Side-chain substitutions in a minibinder designed against bacteriohemerythrin

The binder covered a helical surface of bacteriohemerythrin from Pseudomonadota, where aliphatic side chains and two tyrosines lay among several acidic residues. All structures and binding outcomes described here were computed rather than measured.

Target sequence: MADSDSIQWNDTMLTGVDEMDVQHHILVDTLIDANARLTDDANDPLFEQITRDLLAYAIYHFDTEEQLMMRYGYAAKAPEEAERHLNQHRRFSDRVVAMRNEARAGKPGSREALLTFLRDWLINHILTTDKELGRFVLSATAKP

Starting sequence of the 91-residue binder: NLPDLLEAYRNLDELNDDELSQLFTALMGYVTRQIAAFDDPEVKREILRAMLRAIREKKGLDADQAREHIRESMGRLFRMIEDYHQRKAAQ

Here is the predicted structure of the unmutated complex.
């Protein structure tokens, strides 16, 4: 398992699609910042603001990807990949709402669990599913 | 590209609803590209928050409201970006 506290933005995360890569860079940097602050103080009063902003940016990023899918006809040309990708976005959103409610309710360890989930899930999504979309977009925009 | 983006921004009053939406999306992409290179997490977080607020508040606006919103939100975002550049240059 990779040490989540030592994750840094790097070129292995590149999809080759500039708009995706810039947003992925922001997500990774934001994840690193959030984990550094909350590792130092699990009761940090900024926890809700930091996690809310991270979630909002993730949703904005998902919308960008969904717009890329529509623009290039991903669902028509790679329907199983498109369905899997959209389901991941939906399941992420549902899971995060539930985990935030647990953290807001004060369940022990719930803040750390939410941060671990956000980091691990988003990094895995960037390195796997988003690269599939990236390859599709690159092939659709390539000139002979 | 940036020159075409800035020209469209200068001509906000000439844009229809679809063009305003496209411009706003491109401007948010520009802000994202700018802050991706920043090395101050607190500044990045503050600008990100302002950007996300601008995105949220644009939803449901008619064209006249969208023009004013884009003008106001980008004015704030451009100032925040310029302030960072000036602090960086002074180091």
């Amino acid at each position: 398992m990779a040490d989540s506290d030592s994750i840094q933005w790097n070129d292995t995360m590149l999809t080759g699609v500039d708009e995706m890569d810039v947003q992925h860079h922001i997500l990774v940097d934001t994840l690193i910042d959030a984990n550094a602050r909350l590792t130092d103080d699990a009761n940090d009063p900024l926890f809700e603001q930091i996690t809310r902003d991270l979630l909002a940016y993730a949703i904005y990023h998902f919308d960008t990807e969904e717009q890329l899918m529509m623009r290039y006809g991903y669902a028509a040309k790679a329907p199983e990949e498109a369905e899997r990708h959209l389901n991941q976005h939906r399941r992420f959103s549902d899971r995060v709402v539930a985990m935030r409610n647990e953290a807001r309710a004060g369940k022990p360890g719930s803040r750390e669990a939410l941060l671990t989930f956000l980091r691990d899930w988003l990094i895995n999504h960037i390195l796997t599913t988003d690269k599939e979309l990236g390859r599709f977009v690159l092939s659709a925009t390539a000139k002979p | 590209n940036l020159p075409d983006l800035l020209e469209a921004y200068r001509n906000l009053d000439e844009l229809n609803d679809d063009e305003l939406s496209q411009l706003f999306t491109a401007l948010m992409g520009y802000v994202t590209r700018q802050i991706a290179a920043f090395d101050d997490p607190e500044v990045k977080r503050e600008i990100l928050r302002a950007m996300l607020r601008a995105i949220r508040e644009k939803k449901g606006l008619d064209a006249d409201q969208a023009r004013e919103h884009i003008r106001e939100s980008m004015g704030r975002l451009f100032r925040m970006i310029e302030d960072y550049h000036q602090r960086k240059a002074a180091q």

In the starting model, the binder's second and third helices lay across two stretches of the target, Asp18 to Arg37 and Gln49 to Tyr60. Every substitution was made in the binder, and each variant was compared with the current lead, meaning the best design up to that point. The starting design was the first lead.

Trial 1. The substitutions p.Arg45Val and p.Met51Leu both fell in helix 3. Arg45 had formed a salt bridge with target Asp33 and touched Ile50, close to the like-charged Arg37; Met51 had rested on target Tyr57 and Tyr60. With this pair included, the binder was predicted to fall far short of the current lead. No reliable binding arrangement emerged. Valine cannot form a salt bridge, a plausible cause, although leucine may also have fitted the tyrosines poorly.

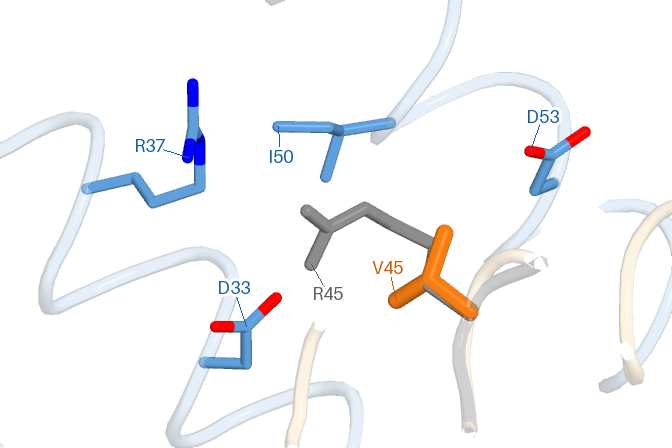
Substitution p.Arg45Val, overlaid on the earlier pose near target Asp33, Arg37 and Ile50, with the old side chain gray, the new one orange and target residues blue. Throughout, dashed lines are the polar contacts of just the one model drawn; the text counts only contacts that most of the models share.

Trial 2. Here p.Arg33Tyr was combined with p.Leu48Ala. Arg33, in helix 2, had paired with target Asp18 and touched Val22, while Leu48, in helix 3, had lain against target Ile26 and Tyr57. The variant's predicted affinity sank far below that of the current lead, and its placement was uncertain. Either the lost charge or a hollow left by the small alanine could have been responsible.

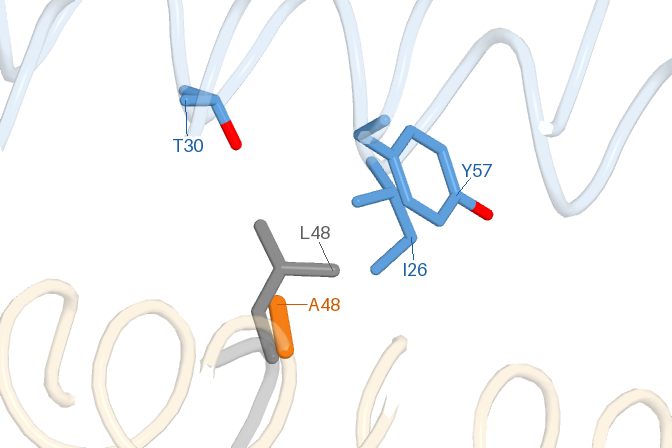
Substitution p.Leu48Ala, overlaid on the earlier pose beside target Ile26, Thr30 and Tyr57.

Trial 3. The single substitution p.Leu52Phe replaced a helix 3 leucine nestled against target Asp53, Ala56 and Tyr57. Carrying it, the binder was expected to interact far more weakly than the current lead, and it could not be docked with confidence. Phenylalanine is also hydrophobic, so the likely difficulty was the size and shape of its rigid ring.

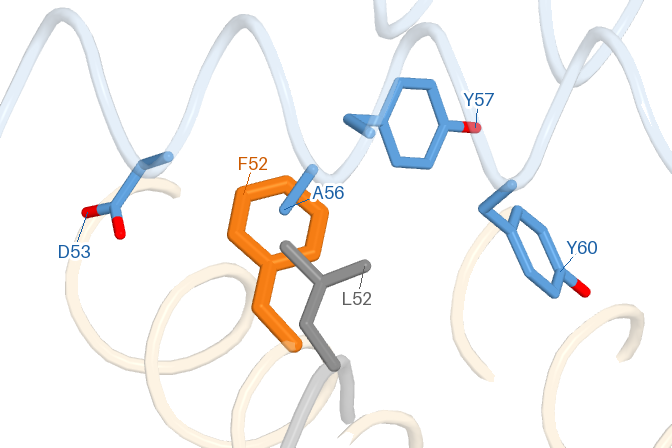
Substitution p.Leu52Phe among target Asp53, Ala56, Tyr57 and Tyr60.

Trial 4. The substitutions p.Ile47Val and p.Leu48Lys altered neighbors in helix 3. Ile47 had made no lasting contact with the target, whereas Leu48 had touched its Ile26 and Tyr57. Our calculations indicated that the pair disfavored complex formation relative to the current lead. No dependable pose was found. Burying lysine's charge against nonpolar side chains was probably costly, though an effect of Val47 could not be excluded.

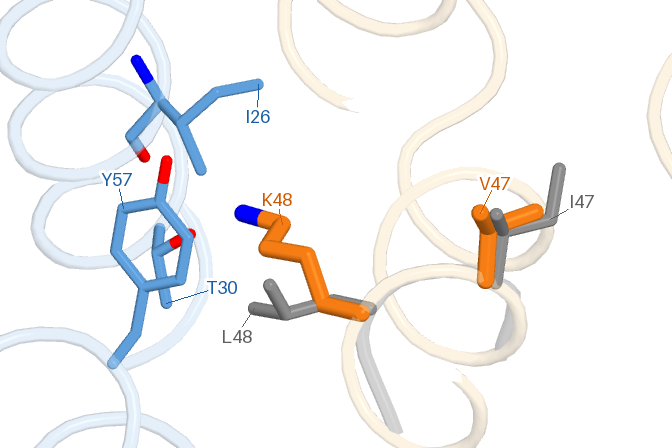
Substitutions p.Leu48Lys and p.Ile47Val, overlaid on the earlier pose near target Ile26, Thr30 and Tyr57.

Trial 5. In helix 3, p.Lys44Tyr accompanied p.Leu52Gln. Lys44 had formed a salt bridge with target Asp29, and Leu52 had contacted target Asp53, Ala56 and Tyr57. With both included, the binder was predicted to underperform the current lead by a wide margin. The model settled on no trustworthy arrangement. Removing an ion pair and making a packing residue polar could each have contributed.

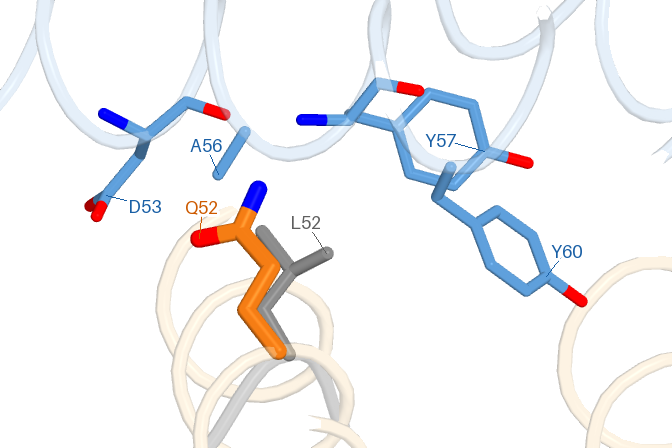
Substitution p.Leu52Gln, overlaid on the earlier pose among target Asp53, Ala56, Tyr57 and Tyr60.

Trial 6. Both p.Arg33Gln and p.Ala36Met lay in helix 2, where Arg33 had engaged target Asp18 and Val22, and Ala36 had touched target Ile26. The variant's computed affinity dropped below that of the current lead. Met36 reached target His25 as well as Ile26, but Gln33 held no steady contact, and binder Thr32 lost touch with target Gln23. The losses, including the salt bridge, may have outweighed any added packing.

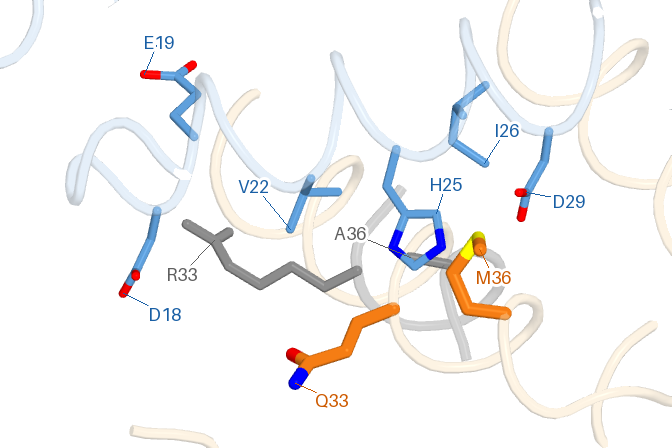
Substitutions p.Ala36Met and p.Arg33Gln facing target Asp18, Val22, His25 and Ile26.

Trial 7. The substitutions p.Leu48Ser and p.Ile55Val shortened two helix 3 side chains. Leu48 had covered target Ile26 and Tyr57, and Ile55 had leaned on target Tyr60. Carrying both, the binder formed a modelled interaction far weaker than that of the current lead, with no well-defined pose. Both changes removed nonpolar surface, which probably left the tyrosines poorly covered.

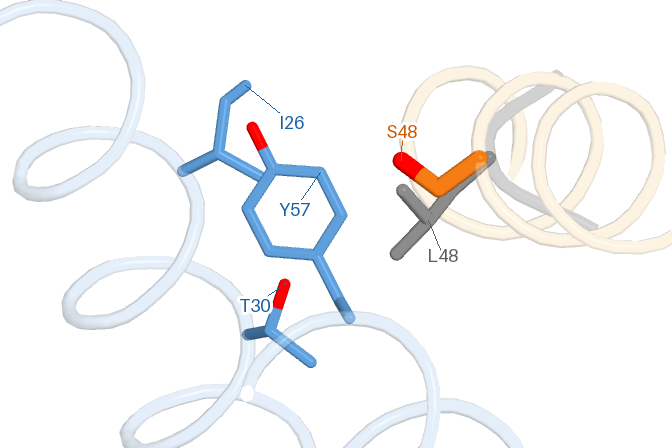
Substitution p.Leu48Ser, overlaid on the earlier pose beside target Ile26, Thr30 and Tyr57.

Trial 8. Next, p.Arg49Lys was paired with p.Ile55Phe in helix 3. Arg49 had hydrogen-bonded to target Gln49 and formed a salt bridge with Asp53, packing against both; Ile55 had touched target Tyr60. Our calculations indicated that the pair strongly disfavored complex formation, and the binder's position was unresolved. Lysine keeps the charge but lacks arginine's broad hydrogen-bonding group, while phenylalanine may have crowded the tyrosine. The two effects could not be separated.

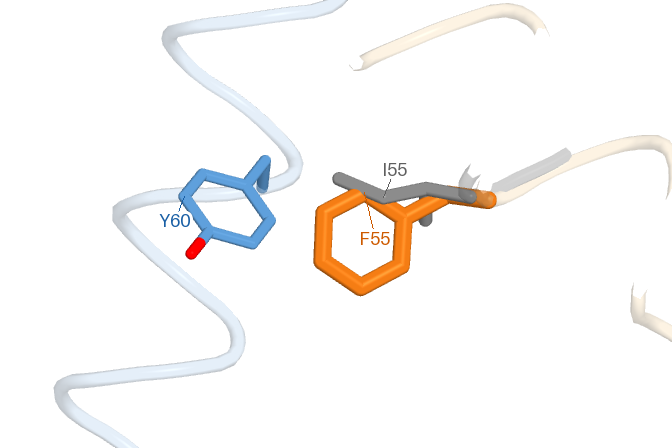
Substitution p.Ile55Phe, overlaid on the earlier pose next to target Tyr60.

Trial 9. This variant combined p.Ala36Val in helix 2 with p.Gly75Arg in helix 4. Ala36 had touched only target Ile26, and Gly75 had had no steady partner on the target. With both included, the binder was predicted to outbind the current lead. Val36 contacted target His25 and Ile26, Arg75 remained unengaged, and binder Arg45 no longer sat close to target Arg37. Fuller packing was a plausible reason, but Met36 had reached the same residues, and Arg75 might have helped indirectly. Both substitutions passed into the new lead.

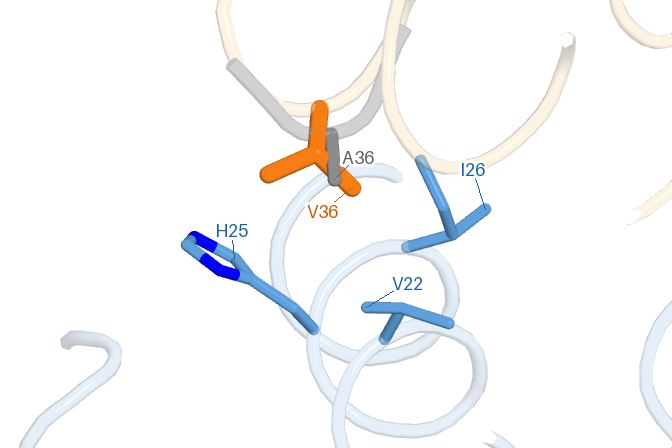
Substitution p.Ala36Val near target Val22, His25 and Ile26.

Trial 10. The substitution p.Leu52Tyr was made alone. In the current lead, Leu52 had sat against target Ala56, Tyr57 and Tyr60. The variant's predicted affinity fell far below the lead's, and no convincing complex was obtained. Together with the phenylalanine result, this suggested that the site could not accommodate an aromatic ring.

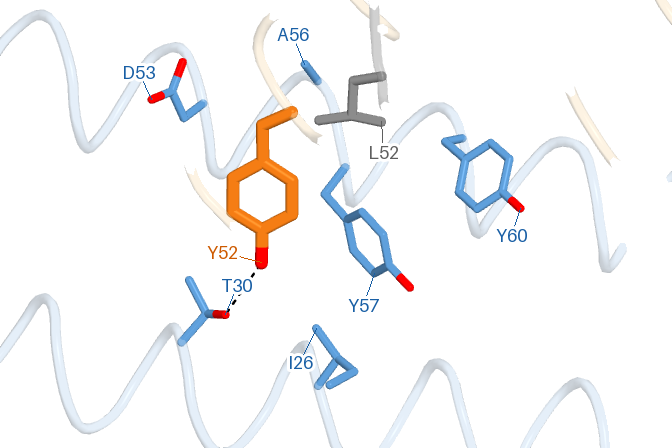
Substitution p.Leu52Tyr among target Asp53, Ala56, Tyr57 and Tyr60.

Trial 11. Now p.Leu52Gln was tested by itself, replacing the same leucine against target Ala56, Tyr57 and Tyr60. Carrying it, the binder was expected to interact far more weakly than the current lead. It adopted a different pose, in which Gln52 hydrogen-bonded to target His25 and Asp29. Glutamine is near leucine in size, so position 52 appeared to need nonpolar character as well as a suitable shape. This substitution might also have sufficed to explain trial 5.

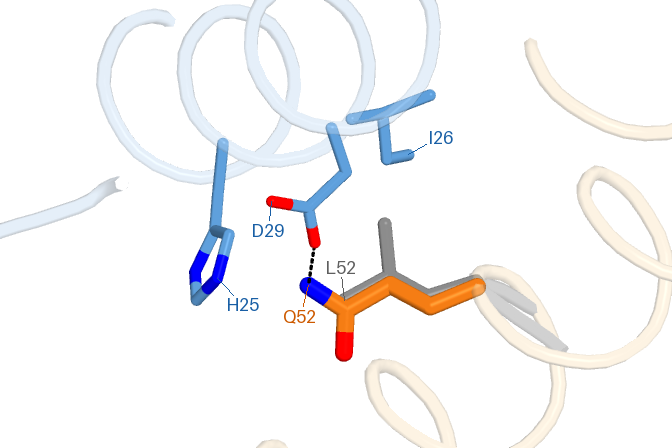
Substitution p.Leu52Gln, with the old binder overlaid on the new pose near target His25, Ile26 and Asp29.

Trial 12. The substitution p.Val36Ile added one carbon to the helix 2 side chain that had contacted target His25 and Ile26. Our calculations indicated that it favored complex formation relative to the current lead. Ile36 kept both contacts and extended to target Val22, probably filling out this largely nonpolar patch. With no other substitution present, the gain could be assigned to position 36. This variant became the current lead.

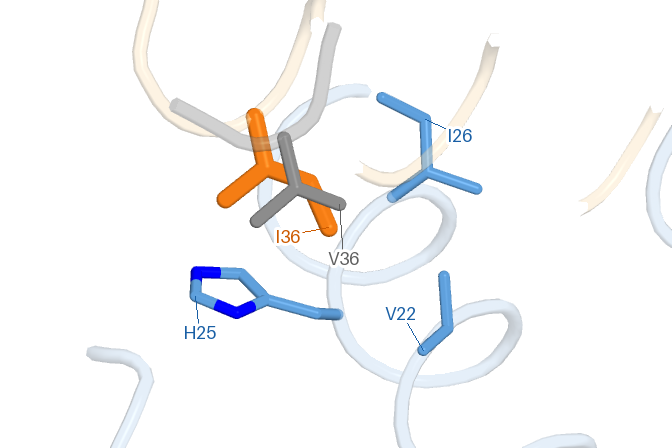
Substitution p.Val36Ile against target Val22, His25 and Ile26.

Trial 13. In helix 3, p.Arg45His replaced an arginine that had packed against target Asp33 and Ile50 and formed a salt bridge with the aspartate, while again lying near target Arg37. With histidine included, the binder was predicted to lag far behind the current lead. His45 retained only the Ile50 contact. Shorter and mostly uncharged at neutral pH, it apparently could not replace an ion pair that was worth more than any repulsion from Arg37.

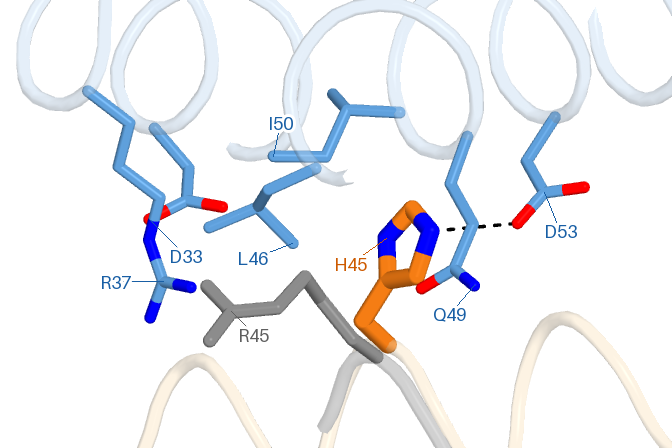
Substitution p.Arg45His near target Asp33, Arg37 and Ile50.

Trial 14. The substitutions p.Leu48Glu and p.Arg49Val were made together in helix 3. Leu48 had touched target Ile26 and Tyr57, and Arg49 had bonded to target Gln49 and Asp53. The variant's computed affinity lay far beneath that of the current lead. In an altered pose, Glu48 hydrogen-bonded to target Gln23, Tyr57 and Tyr60 and packed against Ile26 and Tyr60, while Val49 only grazed Val22. The new bonds seemingly did not repay the loss of leucine packing and the arginine's salt bridge.

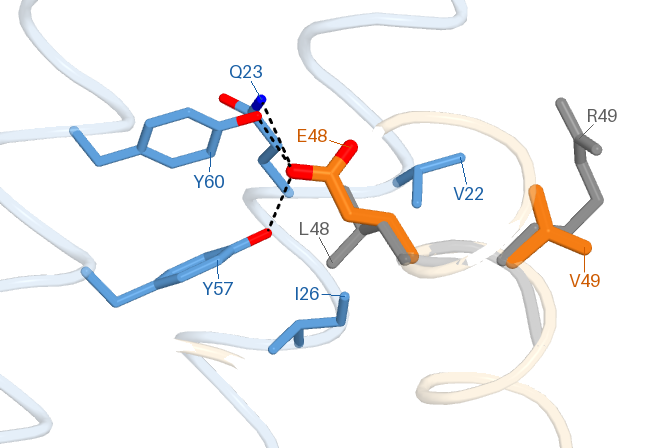
Substitutions p.Leu48Glu and p.Arg49Val, with the old binder overlaid on the new pose near target Val22, Gln23, Ile26, Tyr57 and Tyr60.

Trial 15. Here p.Arg33Asn in helix 2 joined p.Arg45Val in helix 3. The two arginines had formed salt bridges with target Asp18 and Asp33, respectively, and Arg45 had also touched target Ile50. Carrying both substitutions, the binder had a far weaker predicted interaction than the current lead and could not be placed reliably. Removing two positive charges probably spoiled its match to the acidic surface.

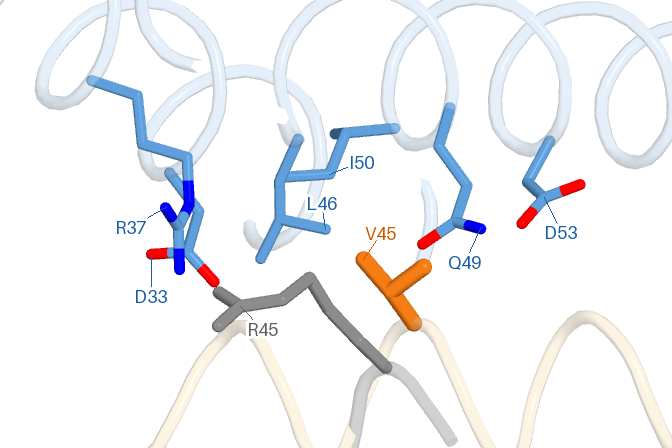
Substitution p.Arg45Val near target Asp33, Arg37, Leu46 and Ile50.

Trial 16. The substitutions p.Arg33Trp and p.Ile36Arg changed helix 2, where Arg33 had paired with target Asp18 and Ile36 had covered target Val22, His25 and Ile26. Our calculations indicated that they strongly disfavored complex formation. Trp33 merely brushed target Val22, and Arg36 contacted Val22 and His25 but not Ile26. The variant had lost a salt bridge and put a charge on a nonpolar patch, either of which could explain the decline.

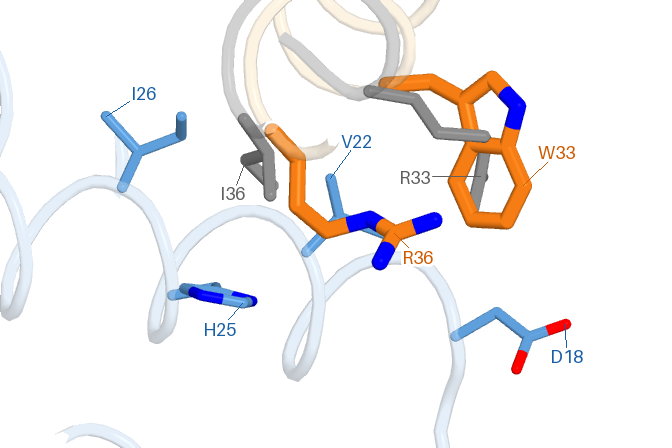
Substitutions p.Ile36Arg and p.Arg33Trp facing target Asp18, Val22, His25 and Ile26.

Trial 17. The lone substitution p.Arg49Met replaced the helix 3 arginine that had hydrogen-bonded to target Gln49 and formed a salt bridge with Asp53. With methionine included, the binder was predicted to perform far worse than the current lead, and no credible pose resulted. Methionine keeps a long, flexible chain, so arginine's charged, hydrogen-bonding tip was probably what mattered.

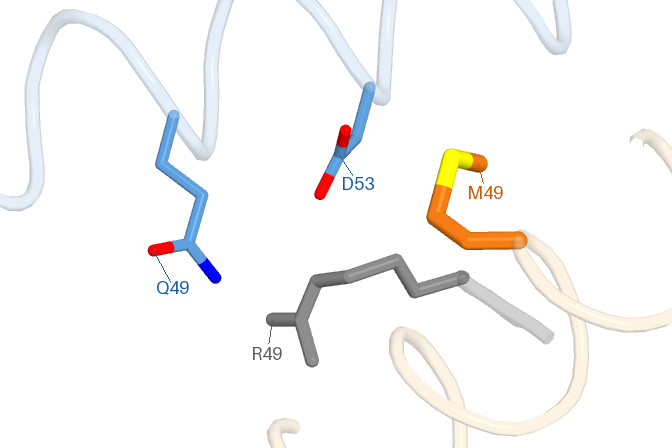
Substitution p.Arg49Met beside target Gln49 and Asp53.

Trial 18. This variant combined p.Thr32Ser in helix 2 with p.Arg56Asp in helix 3. Thr32 had touched target Val22 and Ile26 and hydrogen-bonded to Tyr57; Arg56 had had no persistent target contact. The variant's predicted affinity rose far above that of the current lead. Ser32 kept only the hydrogen bond, Asp56 remained unengaged, and binder Met28 and Met51 gained contacts with target Tyr60. Losing a methyl group may have let the helices settle closer, but the contacts did not clearly explain so large a gain, and neither substitution was tested alone. Both were retained.

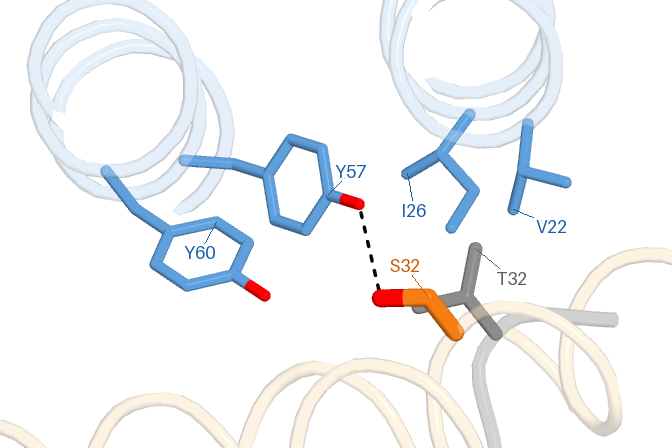
Substitution p.Thr32Ser near target Val22, Ile26, Tyr57 and Tyr60.

The design from trial 18 was the best overall. It carried p.Thr32Ser, p.Ala36Ile, p.Arg56Asp and p.Gly75Arg, had a confidently modelled interface, and was predicted to bind far better than the starting design.

Final sequence: NLPDLLEAYRNLDELNDDELSQLFTALMGYVSRQIIAFDDPEVKREILRAMLRAIDEKKGLDADQAREHIRESMRRLFRMIEDYHQRKAAQ

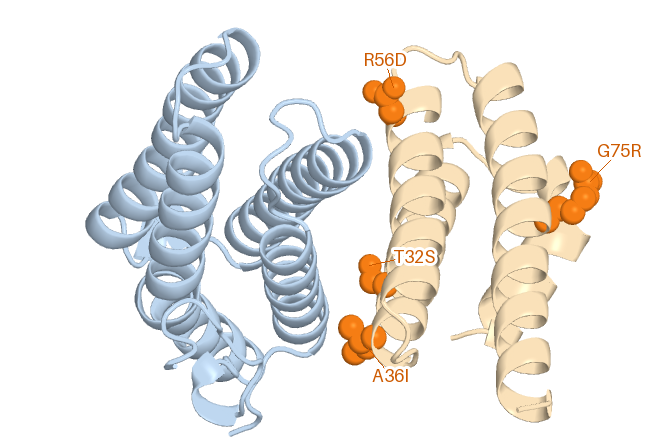
The whole final complex, with the target pale blue, the binder pale orange and side chains that differ from the start as orange spheres.

The predictions favored a well-fitted nonpolar center. Isoleucine at binder position 36 covered target Val22, His25 and Ile26, with Ile35 alongside. Binder Met28, Leu48, Met51, Leu52 and Ile55 packed around target Tyr57 and Tyr60, and the small hydroxyl side chain of Ser32 bonded to Tyr57. Aromatic or polar replacements for Leu52 were disfavored, as was every variant with a small or charged residue at position 48, although those all carried a second substitution.

Around this center, the predictions favored long, basic side chains. The clearest cases were binder Arg45, paired with target Asp33, and binder Arg49, hydrogen-bonded to target Gln49. Binder Lys44, paired with target Asp29, and binder Arg33 also seemed worth keeping, though neither was changed alone, and the salt bridges of Arg33 and Arg49 were absent from the final model. The changes to avoid were removing these basic groups, putting charge on the nonpolar patches, and giving up leucine packing for hydrogen bonds in a different pose.